# Fitting a nanobody to a response regulator receiver domain

How can a binder cover oily side chains while accommodating the acids beside them? That is the problem posed by this response regulator receiver domain-containing protein from Chitinophagaceae, where tyrosine, phenylalanine and leucine share a helical face with aspartates and a glutamate. All structures here are predicted, and each outcome rests on a computed assessment of the interface rather than a measurement.

Target: MPLPQPTKILYVDDDMDDRYFMSLSITETGTNADLVCASNGADAIEYLNSINTSDLPALIILDLNMPKWDGTETLHYLKKQPHLADIPVVILTTSNSNADREKCALLGASSYYTKPYRFDEYKQIINSFGSILAHS

Starting nanobody: QVQLVESGGGLVQAGGSLRLSCAASGFSVSDVLMGWYRQAPGKQRELVAAITPGGRTLYADFVEGRFTISRGNAKNTVYLQMNSLSVEDTAVYYCATLILLPPGGPVQYWGQGTQVTVSS

Modelled complex:
Amino acid sequence: MPLPQPTKILYVDDDMDDRYFMSLSITETGTNADLVCASNGADAIEYLNSINTSDLPALIILDLNMPKWDGTETLHYLKKQPHLADIPVVILTTSNSNADREKCALLGASSYYTKPYRFDEYKQIINSFGSILAHS
Amino acid sequence: QVQLVESGGGLVQAGGSLRLSCAASGFSVSDVLMGWYRQAPGKQRELVAAITPGGRTLYADFVEGRFTISRGNAKNTVYLQMNSLSVEDTAVYYCATLILLPPGGPVQYWGQGTQVTVSS
Repeated sequence: MPLPQPTKILYVDDDMDDRYFMSLSITETGTNADLVCASNGADAIEYLNSINTSDLPALIILDLNMPKWDGTETLHYLKKQPHLADIPVVILTTSNSNADREKCALLGASSYYTKPYRFDEYKQIINSFGSILAHS
Repeated sequence: QVQLVESGGGLVQAGGSLRLSCAASGFSVSDVLMGWYRQAPGKQRELVAAITPGGRTLYADFVEGRFTISRGNAKNTVYLQMNSLSVEDTAVYYCATLILLPPGGPVQYWGQGTQVTVSS
């Protein structure tokens, strides 16, 4: 069968090790995705504003704890921009507080995950994107 | 140019321990993600453990605290300390690396594997 074009995923996280873990997880689940990384919210927004609507990612994965434009500010901005608001945003962060979960849900996050230490949990998280990634 | 050579496998009694080594050449183990995988007969390969450039580690659930991945940067070698082994850990163990290359995504390289056999 011909291979479909990879789905674009934007991962916003300033930690190189977390970017490696995400790349490993995509590779090991066989997900047909191109991972684009940004190290903070401001760079993520600059990237999104620099590309055509047809080139927008199908999914944004967002860490909350970043310098220069934290994840909740970034989420809020994304959901207020008409051309970006429909892109699903998944939170992947170290915080497991109910306050952060509730704030992100109110701001429009599609899902909220705490960063795992086990690969099987990463696989579960990646597989949960299935409805978003299945069209690619 | 990239080479990964595993050693340290063998036959061990259940409850015993083994330490696997993976000597790398052609790159520095501290610059990339390094991993241990295993494949039992008739089963698909599965990740056992990984270590990032920053020294952070990730383990499969079946490890249950029994194995530890580490690296010796001066020897350019990655280790897997395996304790409390059971028959279910019998497999060929592979060392692998994941290198993030922009653009075009990650590239993996594999060793030839070392057999671990756990007897009851």

Numbering is sequential along each chain, not by an antibody scheme. Every swap is in the binder.

## The helical face

Problem: Binder L33 (CDR1) rests against target Y20 and L24, P53 (CDR2) meets target M16 and Y20, and L98 (CDR3) grazes the same helix. Can the L33Y, P53W, L98F mutant out-bind the starting design?

Solution: No, it is predicted to fall far short. No reliable pose emerges. Three larger rings may crowd the helix, but their effects cannot be separated.

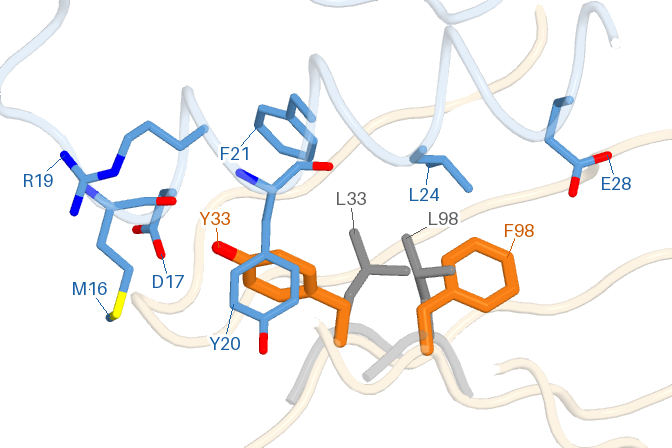
L33Y and L98F are laid onto the earlier pose, with old side chains gray, new ones orange, and target residues including Y20, F21 and L24 blue. Dashes in these pictures mark polar contacts in a single prediction; the text goes by what most predictions agree on, which may be fewer bonds.

Problem: Binder L33 contacts target Y20 and L24. In CDR3, G104 has no lasting contact and P106 brushes target S23 and T27. L33Y, G104P and P106S: keep or toss?

Solution: Toss; predicted binding worsens greatly. Again the binder cannot be placed reliably. The shared L33Y is a suspect, though neither mutant isolates it.

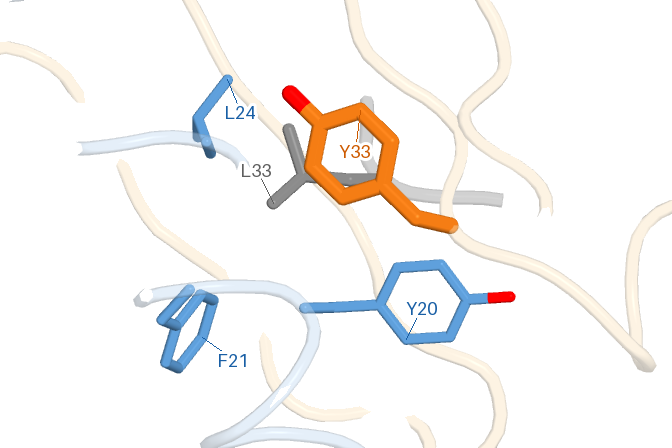
L33Y is shown with target Y20, F21 and L24.

## CDR2 and the acidic patch

Problem: Binder T52 hydrogen-bonds to target D17 and touches F21. Does T52H tighten or loosen the modelled complex?

Solution: It loosens the modelled complex. Histidine contacts target D17, Y20 and F21 but lacks the hydrogen bond. Its ring may be too bulky here.

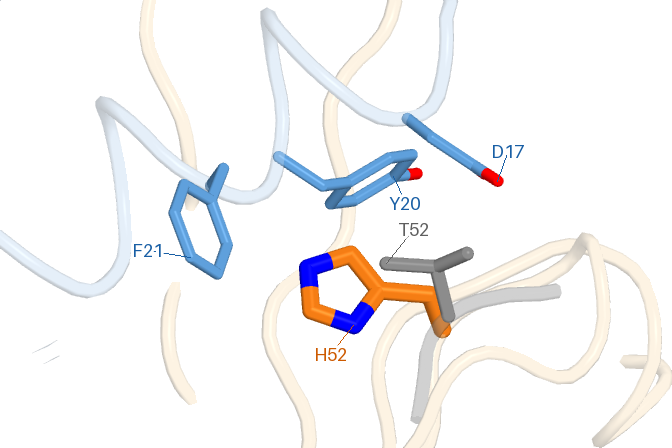
T52H is shown with target D17, Y20 and F21.

Problem: Binder R56 forms salt bridges with target D15 and D18 and lies against D17 and F21. Can R56Y out-bind the starting design?

Solution: Yes, in the prediction it can, and it becomes the best design so far. Tyrosine gives up the salt bridges but still meets target F21, while CDR3 gains contacts with target R19, C37 and A38. Exposed salt bridges compete with water, so a less polar neighbour for that phenylalanine may be worth more.

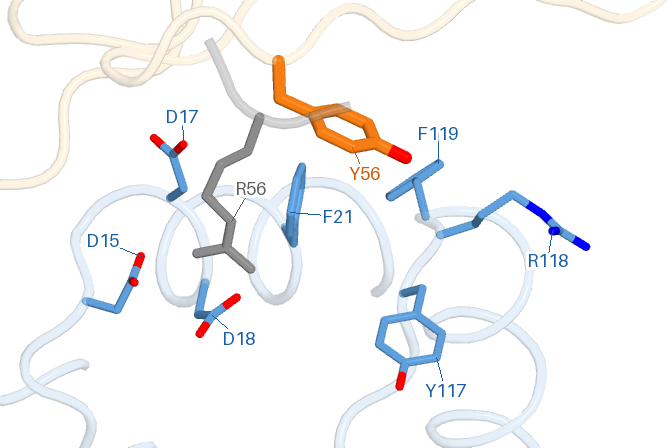
R56Y is shown with target D15, D17, D18 and F21.

Problem: Binder T52 bonds to target D17, Y56 leans on target F21, and P103 in CDR3 skims target C37, A38 and Y47. T52G, Y56M and P103G: keep or toss?

Solution: Keep; predicted binding improves, and all three carry forward. The pose shifts. M56 lies against target D17 and F21, its backbone hydrogen-bonding to D17, and binder L33 now reaches target F21. The glycines touch little. Smaller or more flexible residues may let the binder settle closer, but the credit belongs to the set.

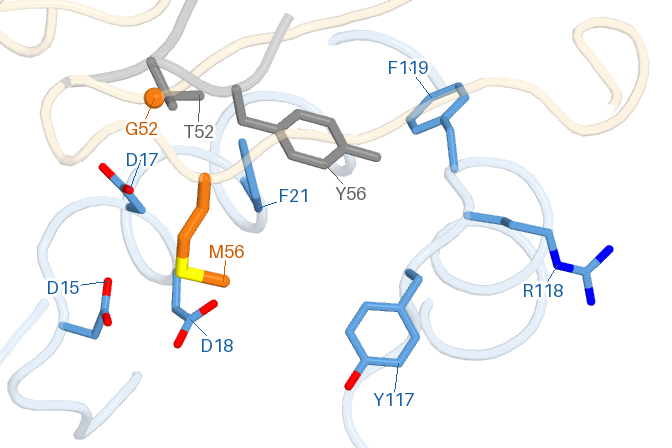
Y56M and T52G are shown with target residues including D17 and F21.

## The hydrophobic centre and its flanks

Problem: Binder Y59 (CDR2) shares a backbone hydrogen bond with target F119. In CDR3, I99 grazes target Y20, and Q108 grazes target T27 and E28. Do Y59W, I99T and Q108D tighten or loosen the modelled complex?

Solution: They loosen it in the model. W59 keeps the bond and T99 stays marginal, but D108 has no stable contact and binder L98 slips off target Y20. Repulsion between D108 and target E28 is one possible contributor.

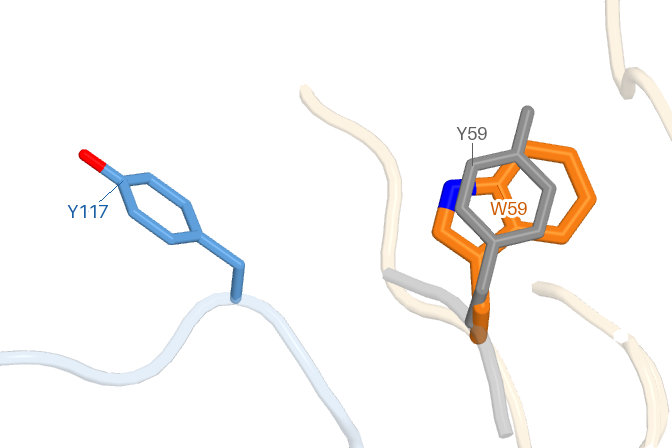
Y59W is shown with target Y117.

Problem: Binder L33 now nestles against target Y20, F21 and L24. Can L33W out-bind the best design so far?

Solution: No, its predicted binding falls far short. No dependable pose remains to inspect, but tryptophan probably overfills the space that leucine occupies.

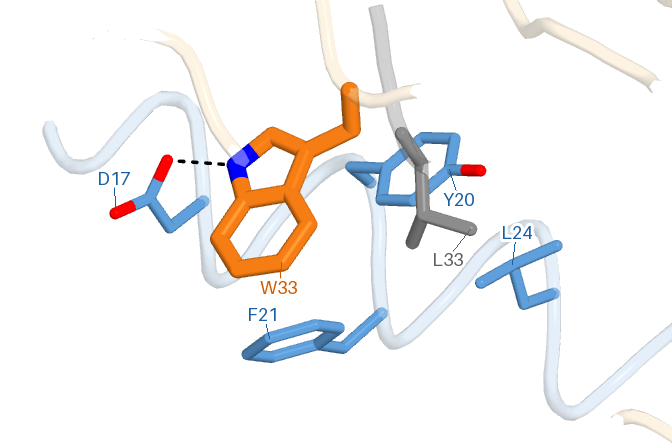
L33W is shown with target D17, Y20, F21 and L24.

Problem: Binder I99 makes only glancing contact with target Y20. I99Y: keep or toss?

Solution: Toss; computed binding worsens. Tyrosine is just as peripheral, so the contacts do not explain the loss.

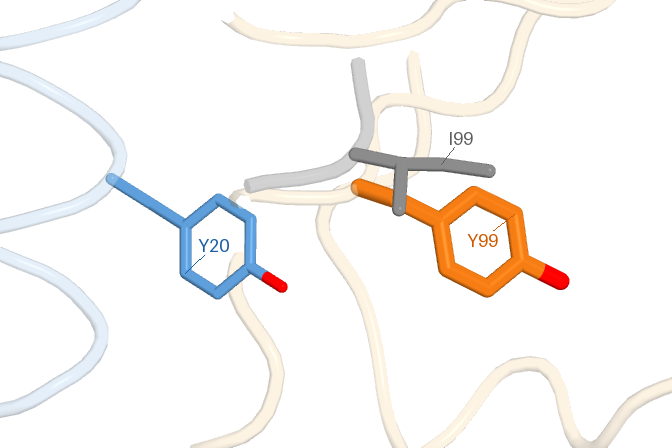
I99Y is shown with target Y20.

Problem: Binder L33 spans target Y20, F21 and L24. Does L33V tighten or loosen the modelled complex?

Solution: It loosens the modelled complex greatly. Valine retains both aromatic neighbours but misses target L24, and binder L100 loses its backbone hydrogen bond to target Y20. The position seems to need leucine's reach without a ring's bulk.

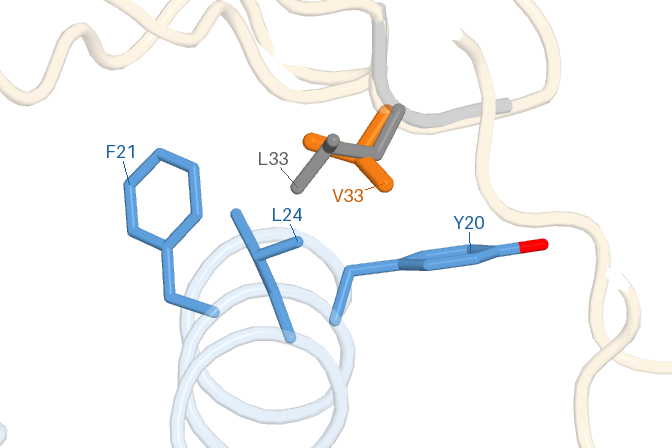
L33V is shown with target Y20, F21 and L24.

Problem: Binder L58 in CDR2 sits among target F21, R118, F119 and Y122. Can L58W out-bind the best design so far?

Solution: No, it is expected to fall short. Tryptophan meets only target F21 and F119, while binder Y59 and D61 lose their backbone hydrogen bonds to target F119 and D120. The large ring probably props this edge open.

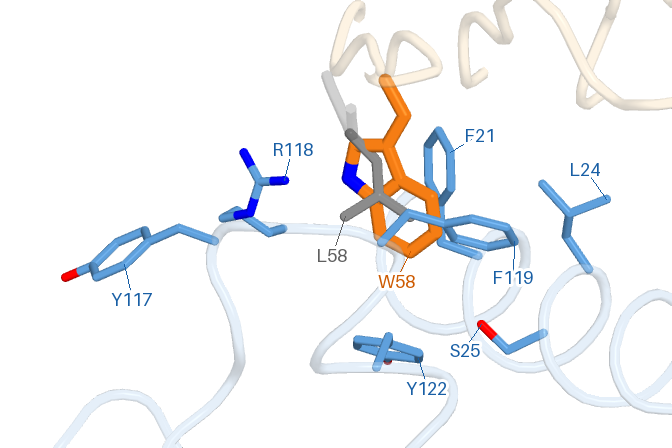
L58W is shown with target F21, R118, F119 and Y122.

Problem: Binder L100 in CDR3 presses against target Y20 and bonds to it through the backbone. L100S: keep or toss?

Solution: Toss; predicted binding worsens. Serine preserves both interactions, but binder L98 loses its packing against target Y20. A small polar side chain may cover that ring less well.

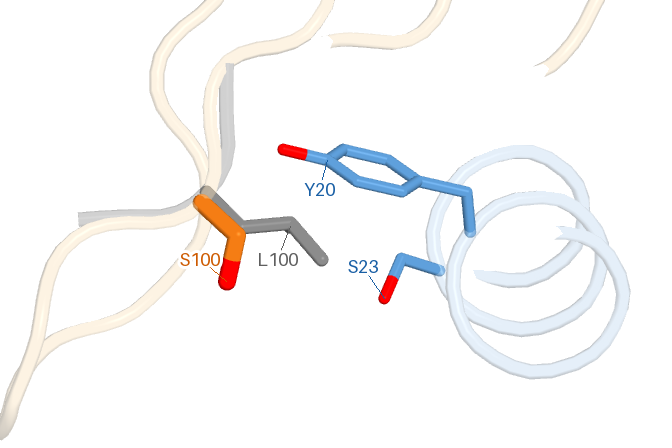
L100S is shown with target Y20 and S23.

## Loops along the helix and strand

Problem: Binder P106 in CDR3 only brushes target S23 and T27. Does P106N tighten or loosen the modelled complex?

Solution: It tightens the modelled complex and is carried forward. Asparagine hydrogen-bonds to both residues, and binder G105 gains a backbone bond with target L35. The amide likely suits these hydroxyl-bearing neighbours, to which proline's ring offers no polar partner.

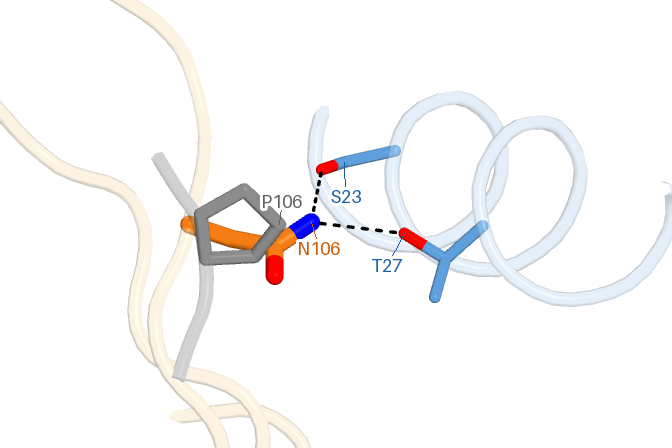
P106N is shown with target S23 and T27.

Problem: Binder V32 (CDR1) skims target Y20, L33 contacts target Y20, F21 and L24, and L98 contacts target Y20, S23 and L24. Can the V32W, L33W, L98S mutant out-bind the best design so far?

Solution: No, it is predicted to fall far short. In a different pose, both tryptophans reach target M16, W33 bonds to target D17 but leaves L24, and S98 disengages. L33W was damaging alone and could explain much of this.

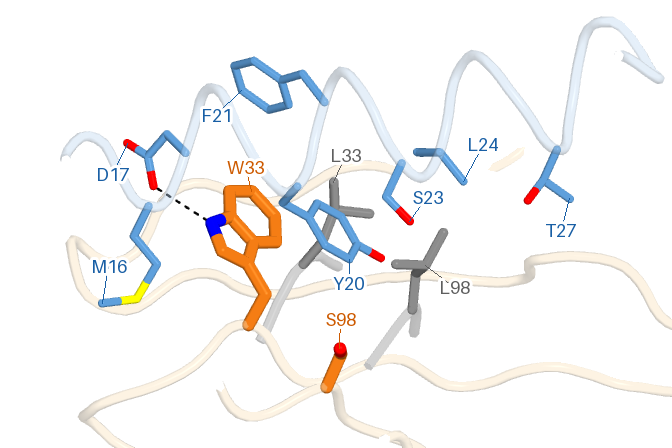
L33W and L98S are shown with target M16, D17, Y20, F21 and L24.

Problem: The backbone of binder G54 in CDR2 hydrogen-bonds to target D17. G54Q: keep or toss?

Solution: Either; predicted binding is about the same, and glycine stays. Glutamine retains the bond and adds packing against target D17, suggesting that the backbone does the useful work.

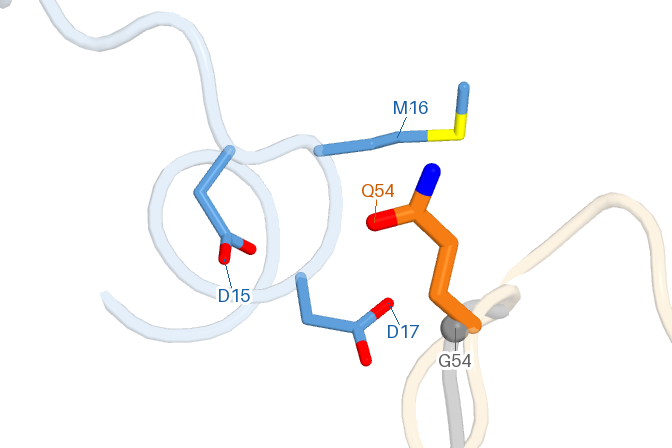
G54Q is shown with target D15, M16 and D17.

Problem: In CDR3, binder G103 grazes target V36, G104 grazes target L35 and V36, and G105 bonds to the backbone of target L35. Do G103N, G104W and G105E tighten or loosen the modelled complex?

Solution: Neither; modelled binding is essentially unchanged, and the glycines stay. W104 contacts target R19, V36 and C37 and bonds to the C37 backbone, but N103 touches little and E105 loses the bond to target L35. Gains and losses may cancel.

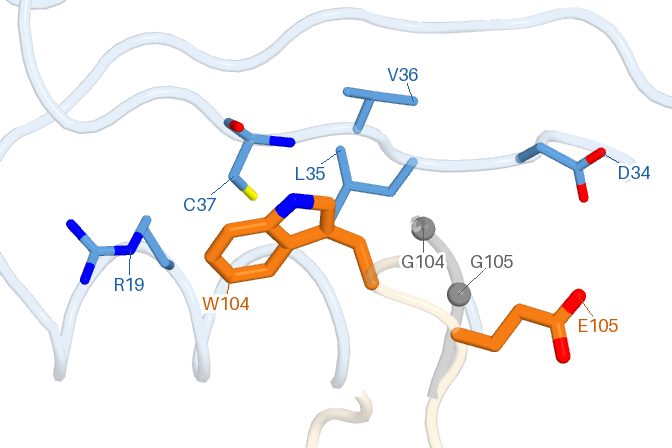
G104W and G105E are shown with target R19, L35, V36 and C37.

## The whole interface

The best design overall carries T52G, R56M, P103G and P106N. Its interface is confidently modelled, and it is predicted to bind far better than the start.

Final sequence: QVQLVESGGGLVQAGGSLRLSCAASGFSVSDVLMGWYRQAPGKQRELVAAIGPGGMTLYADFVEGRFTISRGNAKNTVYLQMNSLSVEDTAVYYCATLILLPGGGNVQYWGQGTQVTVSS

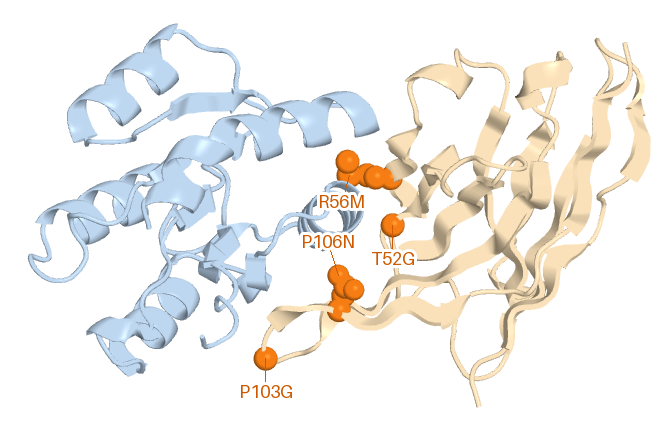
The final complex shows the target in pale blue and the binder in pale orange, with side chains that differ from the start as orange spheres.

The predictions favor fitted leucines at the centre: binder L33 against target Y20, F21 and L24, binder L58 among target F21, F119 and Y122, and binder L100, alongside L98, over target Y20. They disfavor aromatic rings or valine at binder position 33, tryptophan at 58, tyrosine at 99 and serine at 100.

Near target D17, they favor backbone hydrogen bonds from binder residues 54 to 56, a small residue rather than histidine at 52, and an uncharged, largely hydrophobic side chain at 56. At the edges, the favored design retains binder Y59's backbone bond to target F119 and binder D61's salt bridge to target R118, and offers target S23 and T27 an amide from binder position 106. Extra bulk at binder positions 54 or 103 to 105 brings no predicted gain.